A binder for a surface made of strands and loops has to satisfy several kinds of chemistry at once: greasy side chains that favor burial, backbone groups that need hydrogen bonds, and charges that are costly to take out of water. The site considered here, on a biotin/lipoyl-containing protein from Phytoplasma (possibly one domain of it), presents all three.

The target sequence is: MVELRFTDIGEGVNEGEITRIFYTEGKEVNEGVDLIEVETDKATVPISSPITGKIIKIFVKEGDKVEVGDLLLTIE

The starting design, an 84-residue minibinder, is: SLEMTPEDEASFEEFLRAVESRDPELYEEARREGWIDNKDGAKNYFRQFLRQGVSVDLALRALRVYLRQYRRYRAARRAAARAQ

Predicted complex (target, then binder):
């Protein structure tokens, strides 16, 4: 089981807002597919799956504010 | 948001050696994109995965996803700046 957390991509971005969640719990996803869209003060970017697997739990909702380190979802 | 410990730094260096050895093209891509020198973003991503005890194989594939994501972010950032 892999925890996917919001991470600083090296541009000094420490927070963002969840604008879209593309899948639901129980869905199979391939590595590299977009799972969540996050709006930051610099740009809006998707966060992609690091693995091929099933989405087990989603911990955030559209509109949620997130900070670096926050748990977004788990994939197994 | 957390500092890397000396143990994290050693693990990161070991991971980089594994990437260079097992997938030199991926390593060179990471160098060109500044991931190796971009200590805050890359190290936070590394800490997230390697502290979970994932295999080196999984970590290598996840690095490829991270670099694609990083390139997309930089492109979006540049487009937003040009629109200003």
């Amino acid at each position: 089981m892999v925890e996917l957390r919001f991470t600083d991509i090296g541009e000094g971005v420490n927070e963002g807002e969840i604008t879209r969640i593309f899948y639901t719990e129980g869905k199979e996803v391939n590595e590299g597919v977009d799972l969540i869209e996050v709006e930051t003060d610099k740009a809006t970017v998707p966060i992609s799956s690091p693995i091929t697997g099933k989405i087990i739990k989603i911990f955030v909702k559209e509109g949620d504010k997130v900070e670096v380190g926050d748990l977004l979802l788990t994939i197994e | 948001s957390l500092e890397m410990t000396p143990e994290d730094e050693a693990s990161f260096e070991e991971f980089l050696r594994a990437v260079e050895s097992r997938d030199p093209e991926l390593y060179e891509e990471a160098r060109r994109e500044g991931w190796i020198d971009n200590k805050d973003g890359a190290k936070n991503y590394f800490r997230q995965f390697l502290r979970q005890g994932v295999s080196v194989d999984l970590a290598l594939r996840a690095l490829r996803v991270y670099l694609r994501q990083y390139r997309r972010y930089r492109a979006a950032r540049r487009a937003a700046a040009r629109a200003q």

Nothing here is measured: every structure and every outcome is a computed prediction.

The binder meets the target mainly through its third and fourth helices. Helix 3 lies against the target's opening strand and Pro50, while helix 4 runs along the target's Lys42 to Ile51 and also reaches Ile9, Glu31 and Asp34. Each trial makes substitutions in the current lead, which at first is the starting design.

In trial 1, the binder with Tyr70Trp/Tyr73Lys is predicted to be a much weaker hit than the current lead. Both tyrosines rest on the target's Ile9, and Tyr73 also covers its Glu11, Val13, Ala43 and Val45. The variant has no reliable placement, so its contacts cannot be read. A charge on this largely nonpolar patch is a plausible problem, as is the bulk of tryptophan.

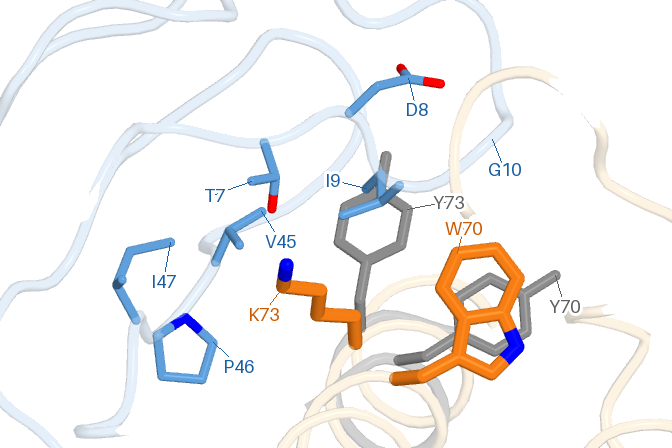
Tyr70Trp/Tyr73Lys near the target's Ile9 and Val45, with old side chains gray, new ones orange and target residues blue. In every panel, a dashed line is a polar contact in that particular model; the description keeps to bonds found in a majority of the models.

Trial 2, Gln48Glu/Ala62Gly/Arg72Lys, is expected to associate less readily than the current lead. Gln48 hydrogen-bonds to the backbone of the target's Arg5, Ala62 grazes its Pro50, and Arg72 pairs with its Asp34 while lying on Pro46. The new pose is uncertain. Lysine keeps the charge, but glutamate lacks glutamine's hydrogen-bond donor and glycine tends to loosen helices; the causes cannot be separated.

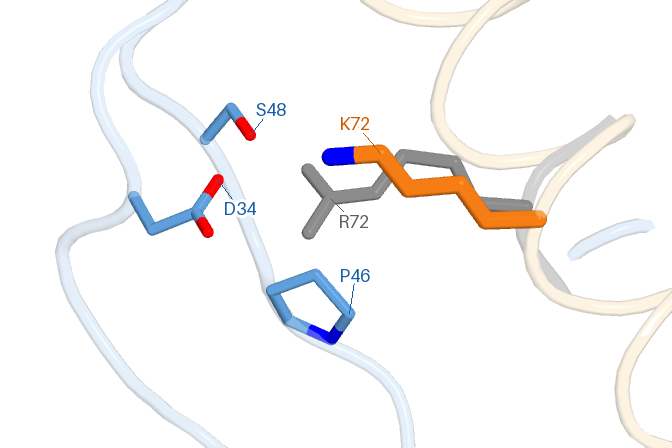
Arg72Lys beside the target's Asp34, Pro46 and Ser48.

Carrying Asn38Tyr/Tyr45Phe in trial 3, the binder is predicted to attach about as firmly as before. Its loop residue Asn38 touches the target's Gly10, and Tyr45 only brushes the target's Thr7 and Pro50. Neither replacement keeps a steady contact, which suggests that these touches contribute little at this stage. The lead stays unchanged.

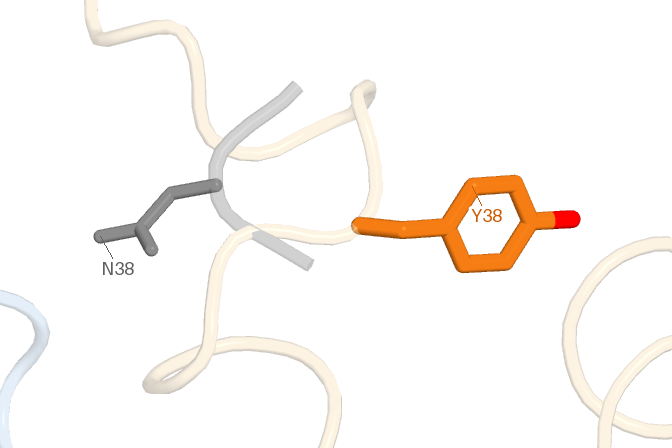
Asn38Tyr, with the old binder laid onto the new pose and no target residue close enough to draw.

In trial 4, Arg61Leu/Ala62Met/Tyr70His gives a far weaker predicted hit. Leucine cannot reproduce Arg61's salt bridge to the target's Glu31, methionine needs more room beside the target's Pro50, and histidine offers its Ile9 a smaller, more polar ring. Any of these could matter, but no trustworthy pose emerges to tell them apart.

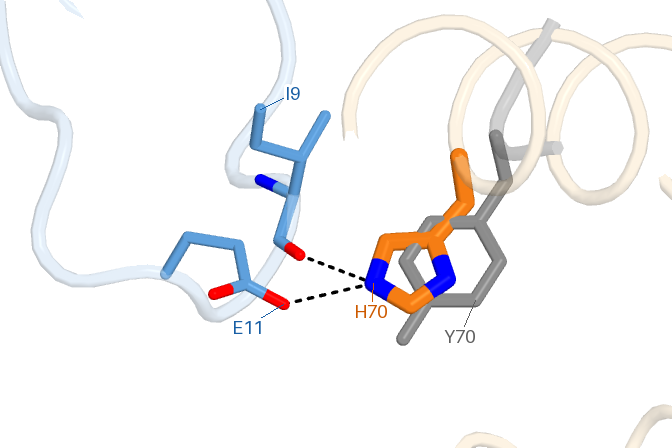
Tyr70His near the target's Ile9 and Glu11.

The Tyr73Arg/Arg77Asn variant of trial 5 is modelled as associating less readily, again without a dependable pose. Arg77 lies against the target's Lys42, so removing its charge might seem helpful. Any such relief is bundled, however, with another charged replacement for Tyr73, whose ring probably suits the target's Ile9 and Val45 better.

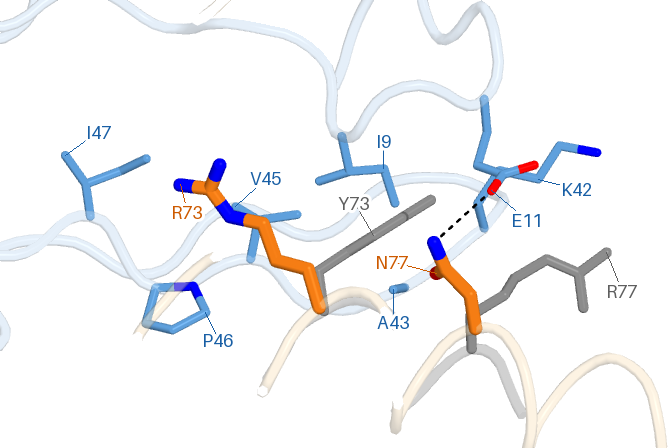
Tyr73Arg/Arg77Asn among the target's Ile9, Glu11, Lys42 and Val45.

With Arg61Lys/Val65Ile, in trial 6, the binder is expected to hold less firmly. Both substitutions look conservative, yet the placement becomes uncertain. Val65 fits against the target's Gly32, Ser48 and Pro50, where an extra carbon may be too much. Lysine may also pair with the target's Glu31 less well than arginine's broad, flat head does.

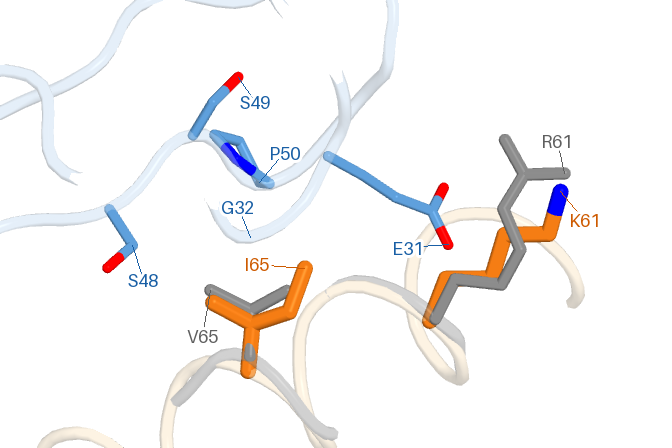
Arg61Lys/Val65Ile near the target's Glu31, Gly32, Ser48 and Pro50.

Trial 7, Gln69Phe/Arg72Ser/Tyr73Glu, is predicted to be a much weaker hit, and its position on the target is unresolved. Gln69 lies on the target's Ile47 and hydrogen-bonds to the backbone of its Ser48, a bond that phenylalanine's side chain cannot make. Serine gives up the pairing with the target's Asp34, and glutamate brings an acid toward its nonpolar patch and Glu11.

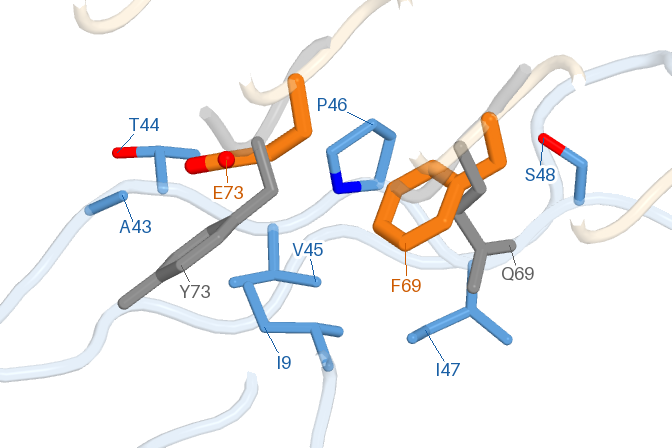
Gln69Phe/Tyr73Glu by the target's Ile9, Val45, Ile47 and Ser48.

In trial 8, Gln69Tyr/Tyr70Lys/Tyr73Trp is expected to associate far less readily and yields no convincing pose. All three original residues face the region around the target's Ile9 and Ile47. Two bulkier rings and a new charge may simply not fit there. Keeping position 73 aromatic is not enough to rescue this combination.

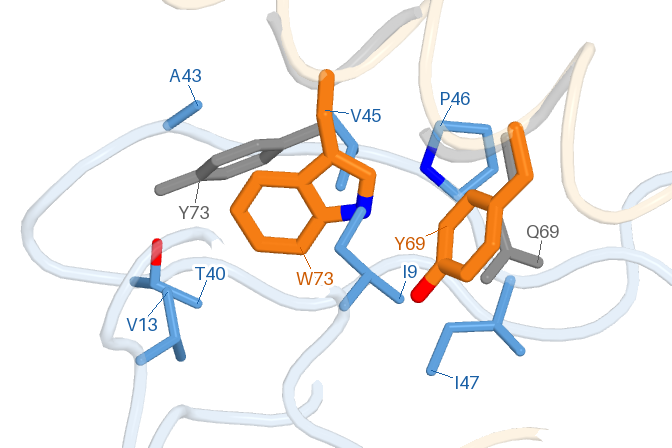
Gln69Tyr/Tyr73Trp near the target's Ile9, Val13, Val45 and Ile47.

Carrying Asn38Tyr/Val65Ala/Ala76Arg in trial 9, the binder is predicted to attach less firmly, with no settled placement. Asn38Tyr was tolerated in trial 3, so suspicion falls on the others. Alanine may leave a gap against the target's Pro50, while arginine puts a long, charged chain where Ala76 just skims the target's Ala43 and Thr44.

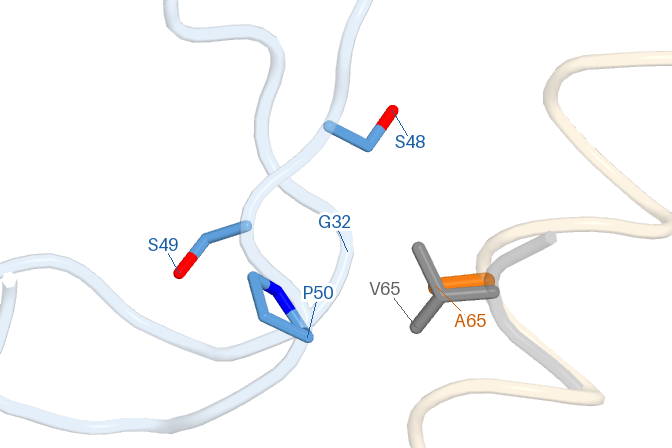
Val65Ala facing the target's Gly32, Ser48, Ser49 and Pro50.

In trial 10, the binder with Ser11Arg/Gln48Met/Gln69Met is a stronger predicted hit and becomes the current lead. Position 11, in helix 1, has no steady target contact before or after. Both glutamines trade a backbone hydrogen bond for packing: Met48 lies on the target's Arg5, and Met69 on its Ile47 and Ser48. Methionine is similar in length to glutamine, flexible and cheaper to remove from water, which may explain the gain, though no single substitution can claim it.

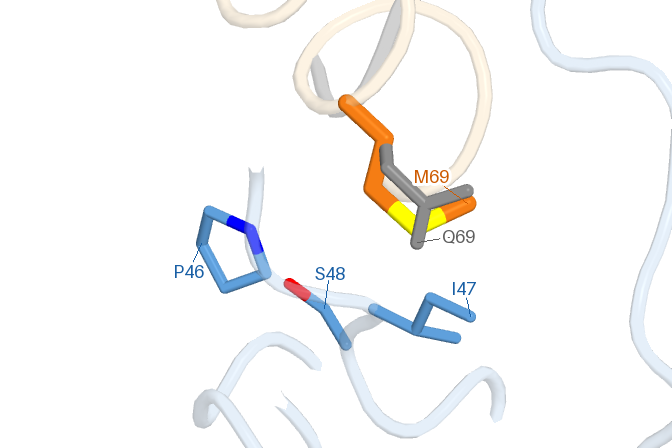
Gln69Met against the target's Pro46, Ile47 and Ser48.

Trial 11 adds Phe46Met/Tyr66Phe, and this variant is expected to associate far more readily, so both substitutions are carried forward. Position 46 makes no steady target contact in either form. Tyr66 hydrogen-bonds to the backbone of the target's Asp8, whereas Phe66, lacking the hydroxyl, packs against its Pro50. Contacts also appear elsewhere: the binder's Asn44 meets the target's Thr7, Tyr45 meets Ile47, and Met69 reaches Ile9. The pair seems to let both helices seat more closely, although their separate shares are unknown.

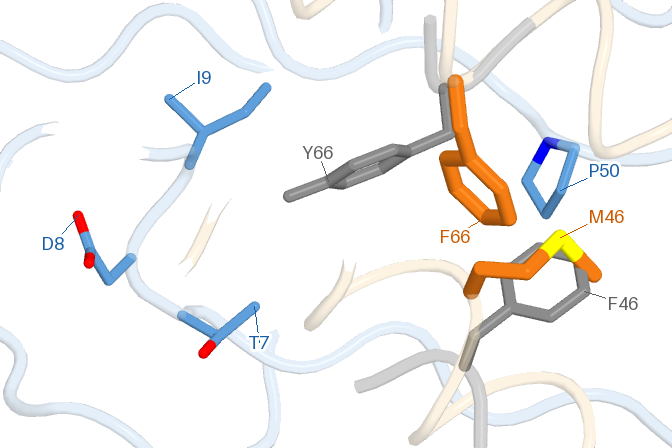
Phe46Met/Tyr66Phe with the target's Thr7, Asp8, Ile9 and Pro50.

With Ser21Arg/Arg72Gly/Ala81Arg, in trial 12, the binder is predicted to attach about as firmly as the current lead, which is retained. Arg21 makes no steady contact, and Arg81 only grazes the target's Glu11. Glycine abandons Arg72's contacts with the target's Asp34 and Pro46, while Tyr70 leaves its Ile9 and Tyr73 leaves its Ala43. In exchange, Tyr73 hydrogen-bonds to the target's Glu11, and Arg77 bonds to the backbone of its Lys42 and touches Ala43. The Asp34 salt bridge appears dispensable here, perhaps because these new contacts compensate.

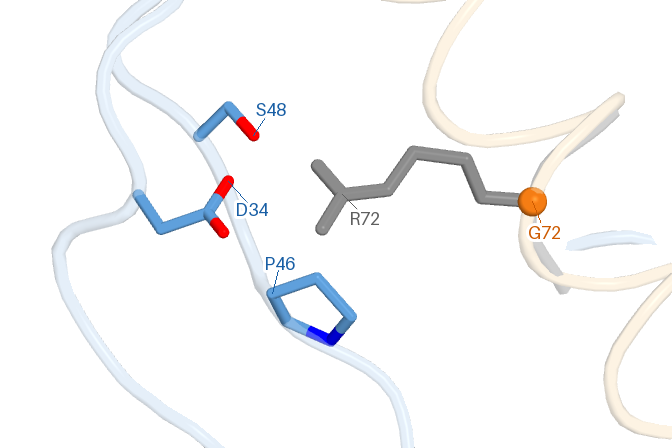
Arg72Gly opposite the target's Asp34, Pro46 and Ser48.

In trial 13, Phe66Ile/Arg77Trp makes a weaker predicted hit. Ile66 fails to keep the contact with the target's Pro50. Trp77 still lies on the target's Glu11 and Lys42, but cannot form the salt bridge that Arg77 makes with Glu11 in the current lead. The binder's Asn44 and Tyr45 also lose contacts with the target's Thr7 and Ile9, hinting that the ring at 66 helps position helix 3.

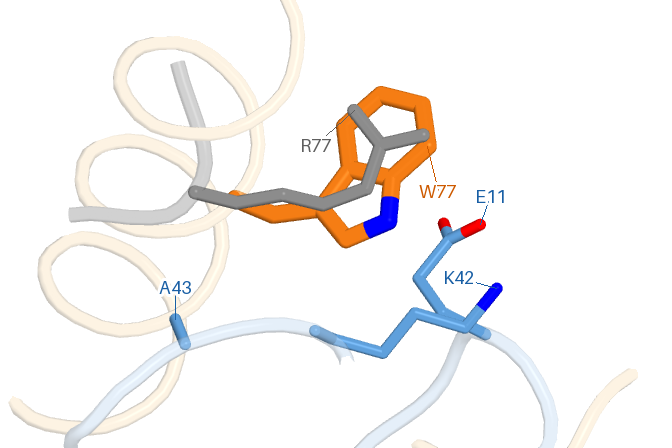
Arg77Trp beside the target's Glu11, Lys42 and Ala43.

Trial 14, Phe66Ala/Ala76Phe, is modelled as associating far less readily. Ala66 no longer reaches the target's Pro50, while Phe76 replaces a glancing touch along the target's Ala43 to Val45 with packing on its Pro46. Asn44 and Tyr45 again let go of the target's Thr7, and Tyr45 also leaves its Ile47. The recurrence points toward position 66, though the added bulk at 76 may contribute.

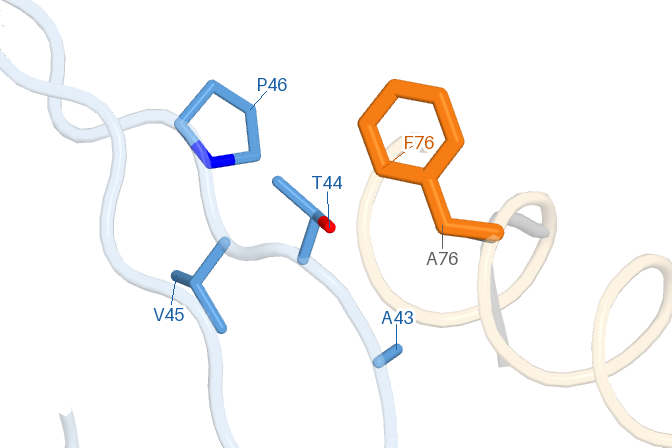
Ala76Phe along the target's Ala43, Thr44, Val45 and Pro46.

Carrying Asp40Pro/Val65Ser in trial 15, the binder is expected to hold much less firmly. Pro40 loses the loop's faint touch on the target's Asp8 and Gly10. Ser65 keeps the target's Pro50 but gives up Val65's contacts with Glu31, Gly32 and Ser48. Although Phe66 gains the target's Ile9, Asn44 and Tyr45 slip from its Thr7, and Tyr45 from Ile9. Serine may underfill the site, or proline may distort the loop before helix 3.

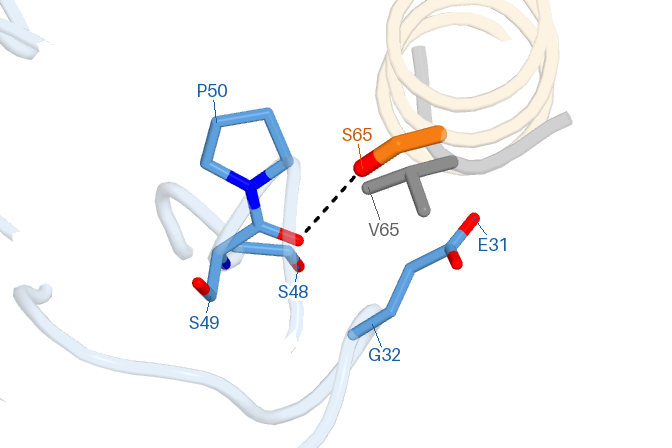
Val65Ser near the target's Glu31, Gly32, Ser48 and Pro50.

In trial 16, the binder with Met69Phe/Arg77His/Ala80Asn is predicted to be a far weaker hit. Phe69 rests on the target's Pro46 in place of the Ile9, Ile47 and Ser48 that methionine reaches, and Tyr45 loses the target's Ile47. His77 stays against the target's Glu11 and Lys42 without the salt bridge. Where Ala80 skims the target's Lys42, Asn80 hydrogen-bonds to its backbone, but this does not offset the losses. As in trials 7 and 8, a rigid ring at 69 may be the wrong shape.

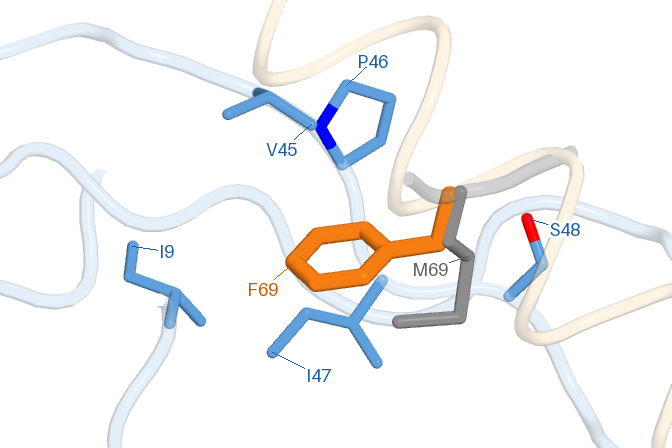
Met69Phe among the target's Ile9, Pro46, Ile47 and Ser48.

The best design overall is the one from trial 11, carrying Ser11Arg/Phe46Met/Gln48Met/Tyr66Phe/Gln69Met. It is predicted to bind far better than the starting design, and its interface is modelled with confidence.

Its sequence is: SLEMTPEDEARFEEFLRAVESRDPELYEEARREGWIDNKDGAKNYMRMFLRQGVSVDLALRALRVFLRMYRRYRAARRAAARAQ

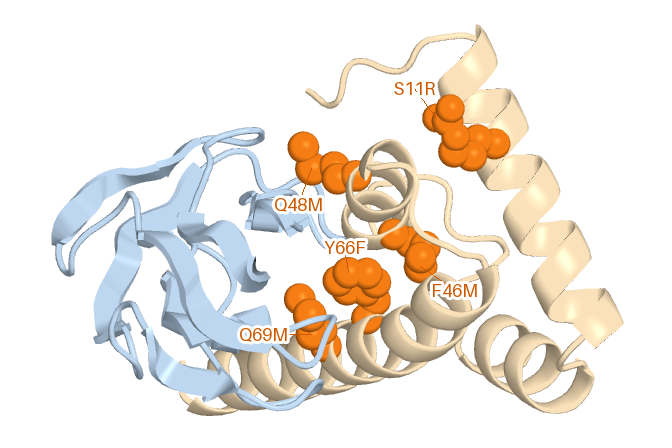
The final complex, with the target pale blue, the binder pale orange and side chains that differ from the start as orange spheres.

For this target, the predictions favor closely fitted, mostly nonpolar side chains over its Ile9, Ile47 and Pro50. On helix 4, that means a compact valine at 65, phenylalanine at 66, flexible methionine at 69, and tyrosines at 70 and 73. On helix 3, Tyr45 spans the target's Leu4, Thr7, Ile9 and Ile47, Met48 covers its Arg5 and Thr7, and Phe49 covers its Val2, Pro50 and Ile51.

Polar groups complete the modelled interface. The binder's Gly41, Asn44, Tyr45 and Gln52 hydrogen-bond to the target's Asp8, Thr7 and Glu3. Arginines at 61 and 77 are favored opposite the target's Glu31 and Glu11, while Arg72's pairing with Asp34 looks more negotiable.

The predictions disfavor charge or tryptophan at binder positions 70 and 73, rings at 69, smaller aliphatic residues at 66, resizing 65, and bulk at 76. Because every substitution was tried alongside others, these remain inferences, but together they suggest that shape matters here as much as greasiness.